User: The target is a putative HTH-type transcriptional regulator from Klebsiella.

Target sequence: MNVKEFKRSKLYVNVYNQLKEMIFKGIYPEGHKLPSEPELARLLNVSRVTLRQSLALLQEDGVIESRHGSGNIVLKRGSDGKMLLDRLACPLDKCLAGGYARREIESETFPGDRFACEIFERDIPVSISVIRKFYQGEICVAFCYTSLPPDLAELNSAVINDPEKLADFIENQCYQLAQASHLEFKVTAQTDTLRLAGVASPDKKYMLITEKVMNAMGKVMLFNKYYIPTQKMVLKINLTSKHE

Starting minibinder sequence: SKIFEIVTSQLSDEVKKKMLKYLVKMDDDDDDDDENSVEKIEKTKEALILILKNNPEYADEIMKALKLL

Computed backbone of the complex, before any changes:
Amino acid sequence: MNVKEFKRSKLYVNVYNQLKEMIFKGIYPEGHKLPSEPELARLLNVSRVTLRQSLALLQEDGVIESRHGSGNIVLKRGSDGKMLLDRLACPLDKCLAGGYARREIESETFPGDRFACEIFERDIPVSISVIRKFYQGEICVAFCYTSLPPDLAELNSAVINDPEKLADFIENQCYQLAQASHLEFKVTAQTDTLRLAGVASPDKKYMLITEKVMNAMGKVMLFNKYYIPTQKMVLKINLTSKHE
Amino acid sequence: SKIFEIVTSQLSDEVKKKMLKYLVKMDDDDDDDDENSVEKIEKTKEALILILKNNPEYADEIMKALKLL
């Protein structure tokens, strides 16, 4: 690989990351067209070849879609597993094939326990436990347990006591505040808990996704356990080389 | 387990929802060992006792369920 080829590979990865960030921040809102390829190339001061490589990766991510005669459209944040794993986003938007049509949510405040203290790596006098169940038609296709610490500034009583605001925080707003997340994936067998939850799995196997969402200070903001039937799992990631 | 199914079939939807919150915390997802039936019964008892302590309005149904265990 010569110096020019090395520089081009770094450049289109950088442009891809820039465009992803701009879309995530809402500079190009969902449902809207990106500027044309010549305009974007000029705005970003890159060749059209470099830009096309970057746009191709964004299209593979499900962030944009090329539509005949309409150019590149920024896609709505999907609930059908189109989003790739490397996004700071709800695991269901990244991993649940077919998405979901509705969600049930229940929350309850508990005294802190060893589980909460280990997760948040500090004394937690009170934790908020949230259960969400996700449905395709009448079939429950995902089950999530969320643990929240009591002292997040964004979790005031108005949010905690409104199921839709609480769900929106867990599924959307926390990722806008997050710097990073840690995900672990493990295949698990059906437990009494999963039987009680009623998550349908023909082979009685589930993907457990554990997620710690962390702020800019490196502190865990919330913890998720997602249980998804193995038949409903999709895992997609575009890996890029990091040349310097 | 069959005992778990018998017990939970007699509980209201409200108590079952509360059980989910306790049981999911008690599950050891880091261990591949199968839980024996004694451990499963003890987890179910513990969850019901914790619900009883915090929700006395469900005492009659929880006490009936505990007697089955």

Reply: All structures here, and all verdicts on whether binding rises, falls or holds, are computed rather than measured.

User: Is binding gained or reduced by changing the binder's leucine 20 to alanine, leucine 23 to valine and valine 24 to threonine?

Reply: Greatly reduced, by prediction. In the starting binder's second helix, Leu20 rests against target Phe143, Thr193, Leu196 and Ala197, Leu23 against target Thr193, and Val24 against target Tyr145. The variant cannot be placed reliably, probably because smaller or more polar side chains cover this largely hydrophobic surface poorly.

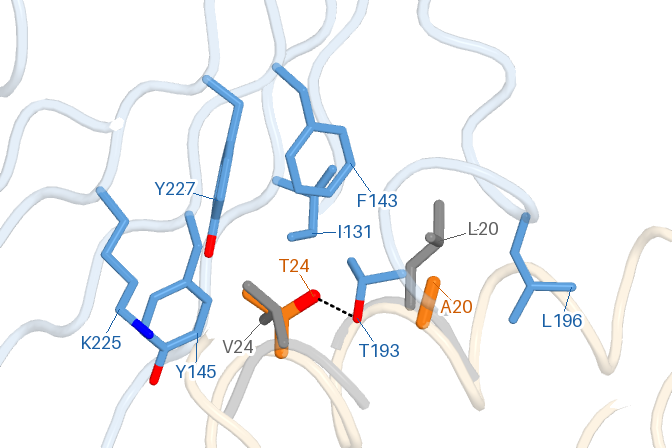
Valine 24 to threonine and leucine 20 to alanine, with old side chains gray, new ones orange, and target residues including Phe143, Tyr145 and Leu196 blue. Throughout, dashed lines are the polar contacts of just the one model drawn; some don't hold up in repeat predictions, and the text doesn't count them.

User: Does changing leucine 20 to lysine and aspartate 31 to threonine leave affinity intact?

Reply: No, predicted affinity drops sharply, and no dependable binding arrangement emerges. The binder's loop residue Asp31 only grazes target Lys186, so the likelier cause is putting a charge into Leu20's hydrophobic site.

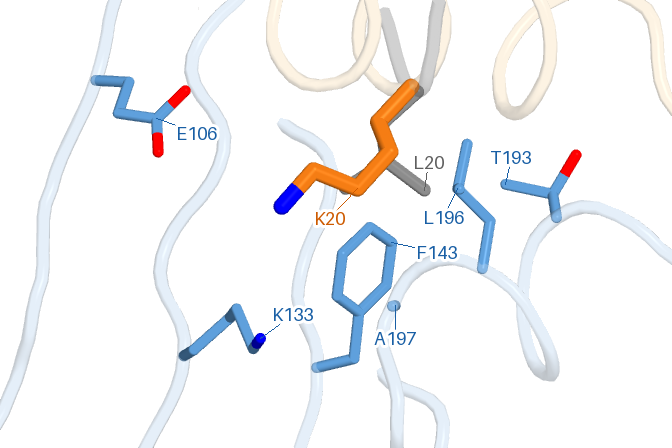
Leucine 20 to lysine, with target Phe143, Leu196 and Ala197.

User: Could leucine 23 to alanine, aspartate 27 to tyrosine and asparagine 55 to tyrosine give a tighter hold?

Reply: No, the modelled hold is looser. Target Thr193 loses both Leu23's packing and a hydrogen bond from Asp27 in the binder's loop. The new Tyr55 hydrogen-bonds to target Glu108, apparently too little compensation.

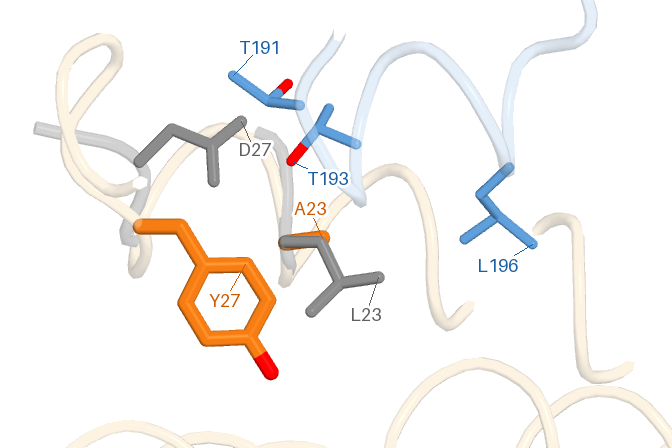
Aspartate 27 to tyrosine and leucine 23 to alanine, with target Thr191, Thr193 and Leu196.

User: Is binding gained or reduced with phenylalanine 4 to arginine, lysine 21 to aspartate and tyrosine 22 to phenylalanine?

Reply: Predicted binding is reduced, and the binder shifts. In its first helix, Arg4 forms a salt bridge with target Asp192 but gives up Phe4's packing against Leu196. Lys21 pairs with target Glu108 and reaches Ile131, whereas the short Asp21 sets a negative charge beside that glutamate. Either ring at position 22 meets target Phe110.

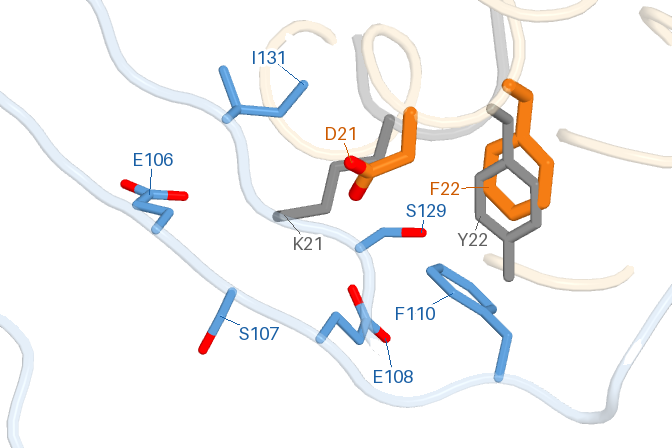
Lysine 21 to aspartate and tyrosine 22 to phenylalanine, with target Glu108, Phe110 and Ile131.

User: Could glutamate 5 to aspartate and aspartate 29 to glycine tighten the hold?

Reply: Yes, a tighter hold is predicted, making this the current lead. Glu5 hardly reaches target Arg195, while Asp5 forms a salt bridge with it, despite the target's nearby Asp192. Position 29 trades contacts with target Lys186, Leu208, Lys225 and Tyr227 for a backbone-to-backbone hydrogen bond with Ala189. Glycine's flexibility may help the loop settle, though either substitution could explain the gain.

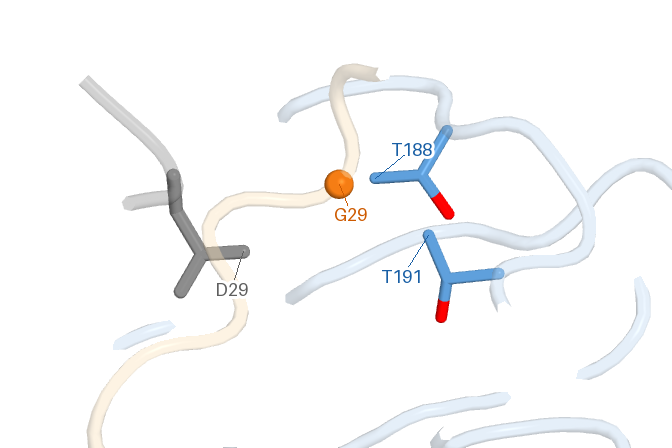
Aspartate 29 to glycine, with target Thr188 and Thr191 and the old binder overlaid on the new pose.

User: Does affinity survive valine 24 to asparagine and lysine 25 to threonine?

Reply: No, computed affinity falls steeply. In the current lead, Val24 nestles among target Phe143, Tyr145, Thr193 and Tyr227; the polar Asn24 keeps only Phe143 and Tyr145. Thr25 replaces Lys25's salt bridge to target Asp113 with a hydrogen bond and no longer reaches Phe115.

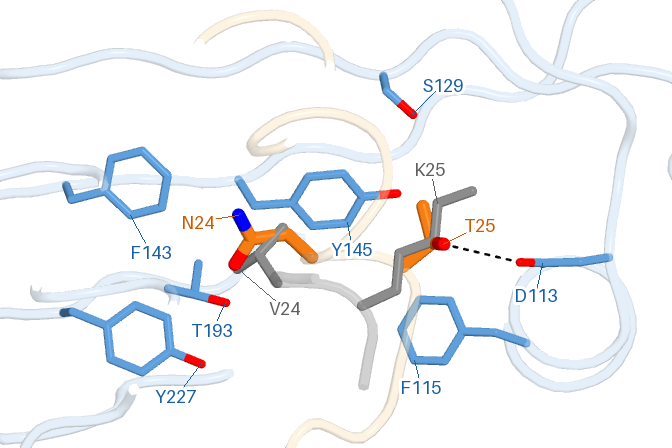
Valine 24 to asparagine and lysine 25 to threonine, with target Asp113, Phe115, Tyr145 and Tyr227.

User: Is binding gained or reduced with phenylalanine 4 to leucine, leucine 23 to phenylalanine and valine 24 to lysine?

Reply: Greatly reduced in the prediction, which finds no reliable placement. Lysine seems ill suited to the aromatic target pocket that holds Val24. Losing Phe4's ring against target Leu196, or adding bulk at the lightly engaged position 23, may contribute.

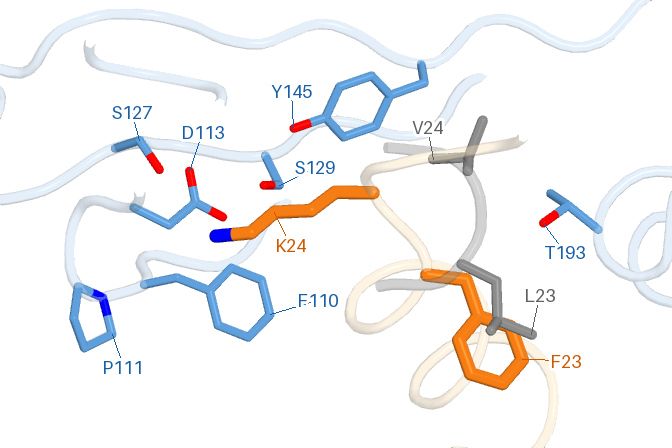
Valine 24 to lysine and leucine 23 to phenylalanine, with target Phe110, Tyr145 and Thr193.

User: Could glycine 29 to threonine and aspartate 30 to tryptophan give a firmer grip?

Reply: No, a looser one is expected. Gly29's backbone bond to target Ala189 and Asp30's salt bridge to target Lys186 both disappear, and neither larger replacement finds a lasting partner.

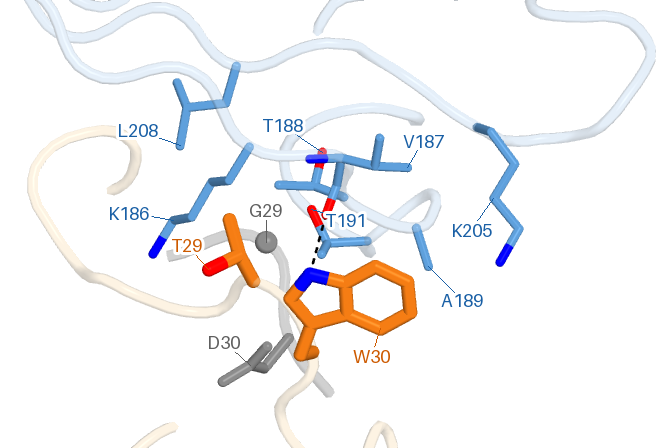
Glycine 29 to threonine and aspartate 30 to tryptophan, with target Lys186 and Ala189.

User: Does changing lysine 18 to phenylalanine and lysine 21 to methionine leave affinity intact?

Reply: Predicted affinity actually increases, and both substitutions join the current lead. Each lysine gives up a salt bridge to target Glu108, but binder Lys17 picks one up. Phe18 lies against target Glu108 and Phe110, while Met21 keeps the old lysine's packing, including target Phe110 and Ile131, and adds Ser129. These target strands seem to reward nonpolar cover despite their acidic residues.

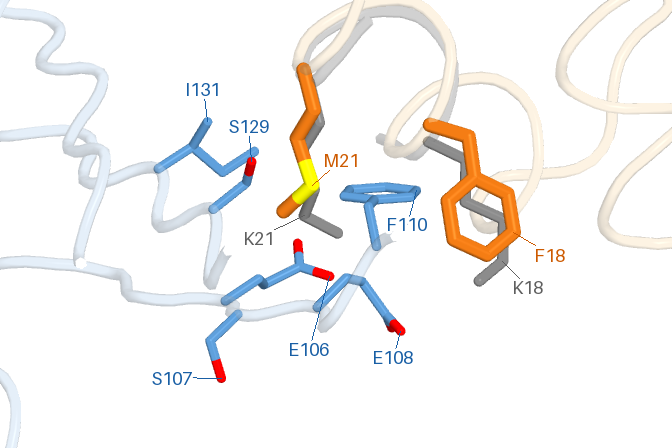
Lysine 21 to methionine and lysine 18 to phenylalanine, with target Glu108, Phe110, Ser129 and Ile131.

User: Is binding gained or reduced with methionine 19 to leucine and leucine 66 to methionine?

Reply: Neither; predicted binding is about the same, so the current lead stays. Leu19 sits against target Leu196, which Met19 only brushes, without evident benefit. Position 66, in the binder's fourth helix, makes no lasting target contact either way.

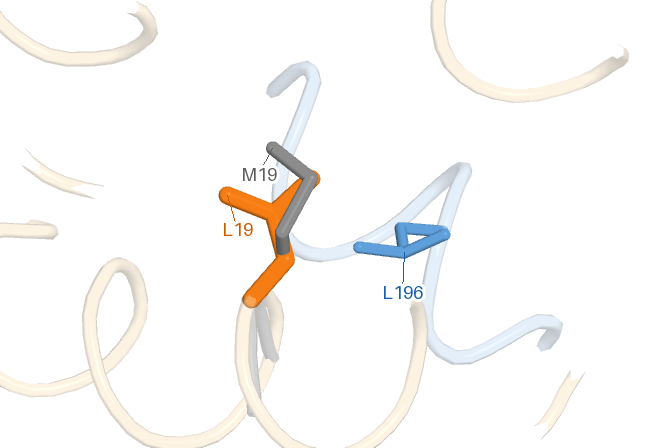
Methionine 19 to leucine, with target Leu196.

User: Could glutamate 14 to tyrosine, methionine 21 to tyrosine and aspartate 27 to valine tighten the hold?

Reply: No, the computed hold loosens. Tyr14 removes a like charge near target Glu108 but finds no partner, and Tyr21 loses Met21's contacts with target Ser107. Val27 lacks Asp27's hydrogen bonds to target Thr191 and Tyr227, a plausible cost of a nonpolar side chain there.

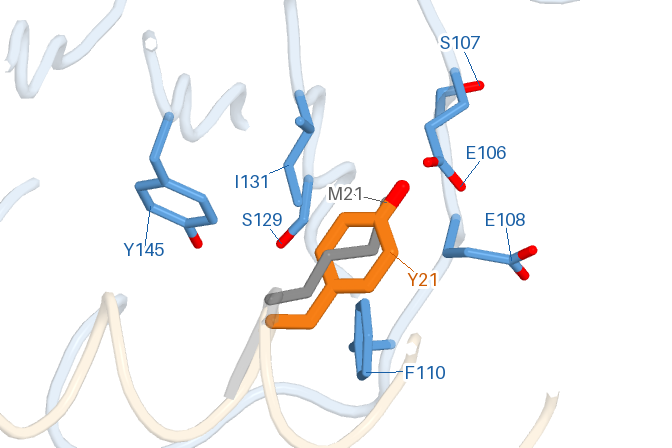
Methionine 21 to tyrosine, with target Ser107, Phe110 and Ile131.

User: Does affinity stay intact with leucine 20 to valine, valine 24 to isoleucine and aspartate 27 to serine?

Reply: No, modelled affinity drops. Val20 and Ile24 keep their predecessors' contacts and add target Thr193 and Leu194, respectively. Ser27, however, loses the hydrogen bonds to target Thr191 and Tyr227. That may explain the drop, although the hydrophobic replacements could also fit less well.

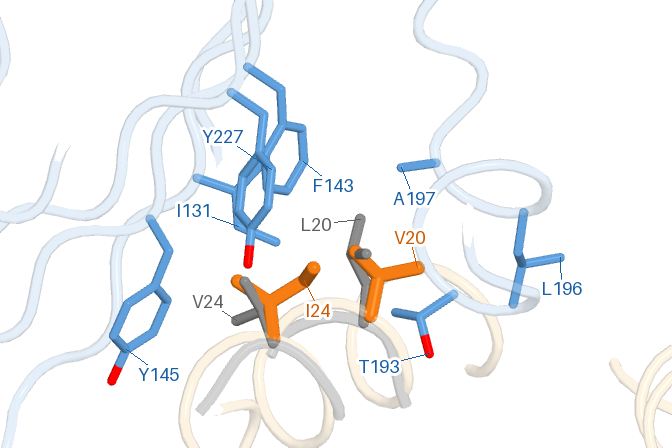
Valine 24 to isoleucine and leucine 20 to valine, with target Phe143, Tyr145, Thr193 and Leu196.

User: Is binding gained or reduced with valine 24 to lysine and aspartate 27 to leucine?

Reply: Severely reduced, by prediction, with no trustworthy placement. Presumably the charge at position 24 disrupts packing against target Phe143 and Tyr145, while leucine's side chain cannot reproduce Asp27's hydrogen bonds.

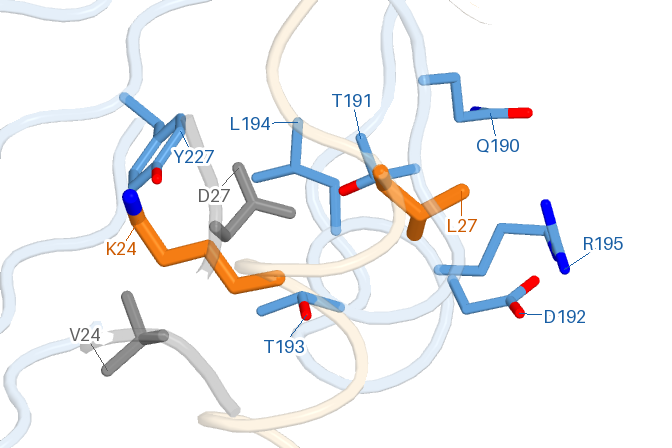
Valine 24 to lysine and aspartate 27 to leucine, overlaid on the earlier design's pose, with target Thr191, Thr193 and Tyr227.

User: Could tyrosine 22 to glutamate, aspartate 31 to glutamate and lysine 40 to arginine give a tighter hold?

Reply: Yes, the predicted hold tightens, and this becomes the current lead. Unlike the unengaged Asp31, the longer Glu31 reaches target Thr191 and hydrogen-bonds to Asp192's backbone. Arg40, in the binder's third helix, forms a salt bridge with that aspartate, which Lys40 only skims. Glu22 replaces a by now unengaged tyrosine and sits near target Asp113. Each new residue has a like charge nearby, but the added bonds apparently outweigh that.

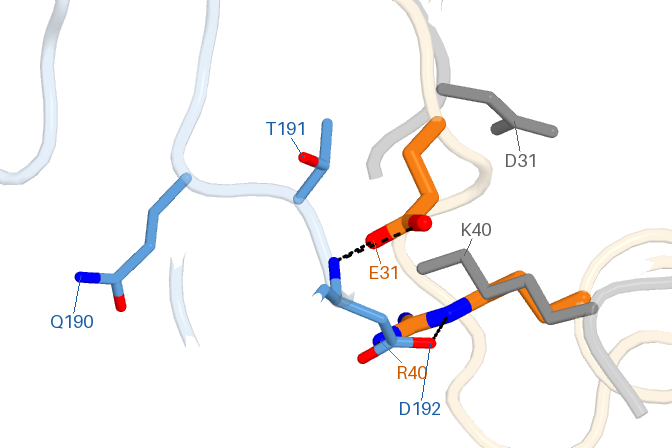
Aspartate 31 to glutamate and lysine 40 to arginine, with target Gln190, Thr191 and Asp192.

User: Is affinity preserved with leucine 20 to isoleucine, lysine 25 to arginine and aspartate 30 to glycine?

Reply: No, it is expected to drop. Ile20 exchanges target Thr193 for Ile131, and Arg25 keeps Lys25's partners. The clearest loss is Asp30's salt bridge to target Lys186, though its effect is not isolated.

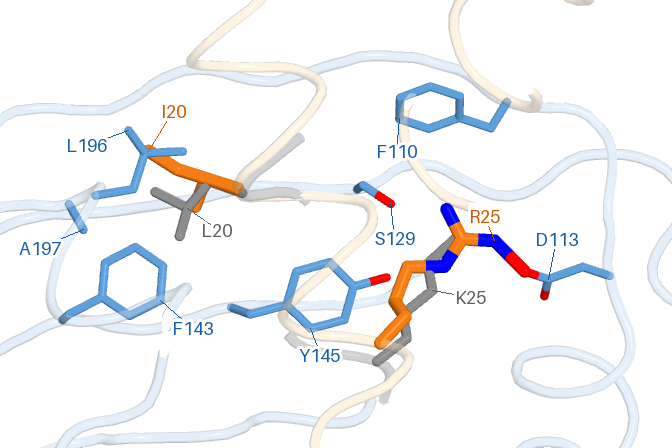
Leucine 20 to isoleucine and lysine 25 to arginine, with target Asp113, Phe143, Tyr145 and Leu196.

User: Is binding gained or reduced with phenylalanine 18 to lysine and glycine 29 to aspartate?

Reply: Reduced, according to the prediction. Lys18 regains its salt bridge to target Glu108 but sacrifices the ring's packing against Phe110. Gly29 now touches the target only lightly, yet Asp29 merely grazes target Lys186 and does not recover its original bonds.

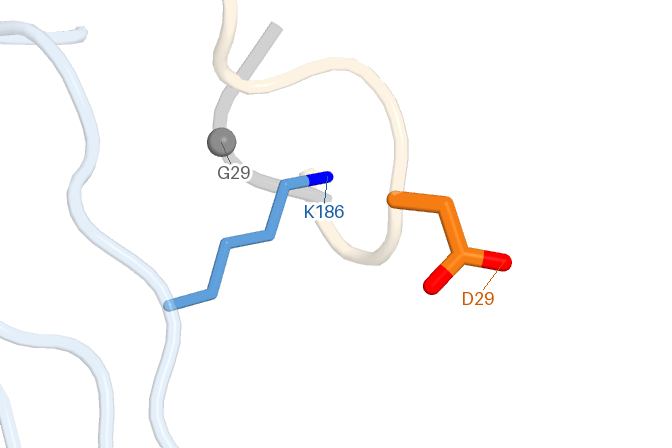
Glycine 29 to aspartate, with target Lys186 and the old binder overlaid on the new pose.

User: Could glutamate 22 to glutamine, valine 38 to glutamate and asparagine 55 to glutamine strengthen the hold?

Reply: No, the modelled hold stays similar, and the current lead remains. Gln22 removes the like charge beside target Asp113, position 38 stays unengaged, and Gln55, like Asn55, only brushes the target around Phe110. These positions appear peripheral.

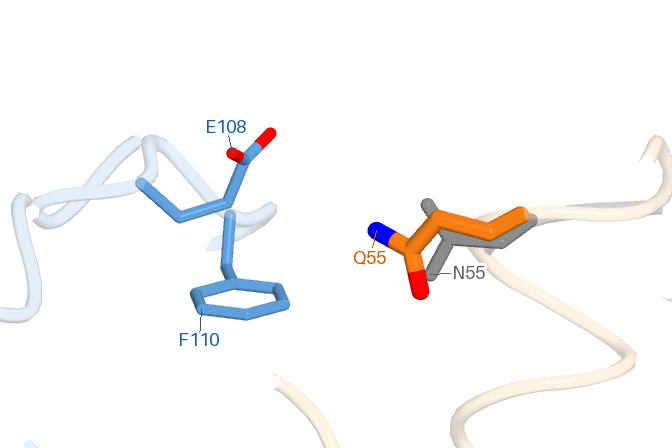
Asparagine 55 to glutamine, with target Glu108 and Phe110.

User: Which design is best overall?

Reply: The current lead, predicted to bind far better than the start. It carries Asp5, Phe18, Met21, Glu22, Gly29, Glu31 and Arg40.

Final sequence: SKIFDIVTSQLSDEVKKFMLMELVKMDDGDEDDDENSVERIEKTKEALILILKNNPEYADEIMKALKLL

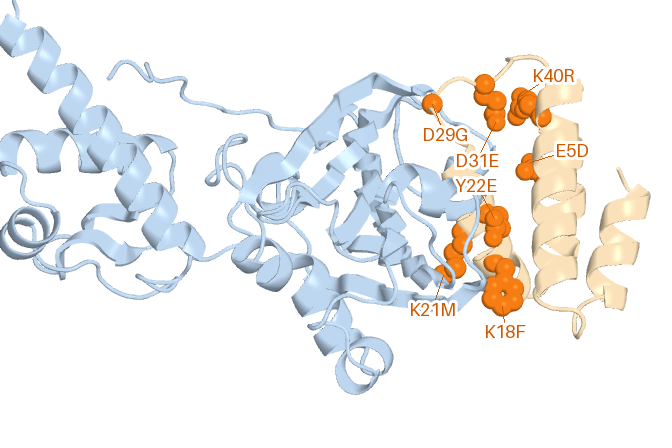
The final complex, with the target pale blue, the binder pale orange and side chains that differ from the start as orange spheres.

User: What does this target want from a binder?

Reply: Substitutions come in groups, so individual roles are inferred. The predictions favor a nonpolar face on the binder's second helix: aromatic Phe18 and flexible Met21 over target Phe110, Leu20 against target Phe143 and Leu196, and compact Val24 by target Tyr145 and Tyr227. Binder Phe4 adds cover for target Leu196.

Around that face, they favor complementary charges: binder Lys17 with target Glu106 and Glu108, and likewise Lys25 with Asp113, Asp5 with Arg195, Asp30 with Lys186, and Arg40 with Asp192. In the binder's loop, they favor hydrogen-bonding Asp27 and Glu31 and a flexible Gly29.

The changes to avoid in the binder are aspartate or tyrosine at 21, losing the aspartates at 27 or 30 and, above all, charged or polar side chains at 20 and 24.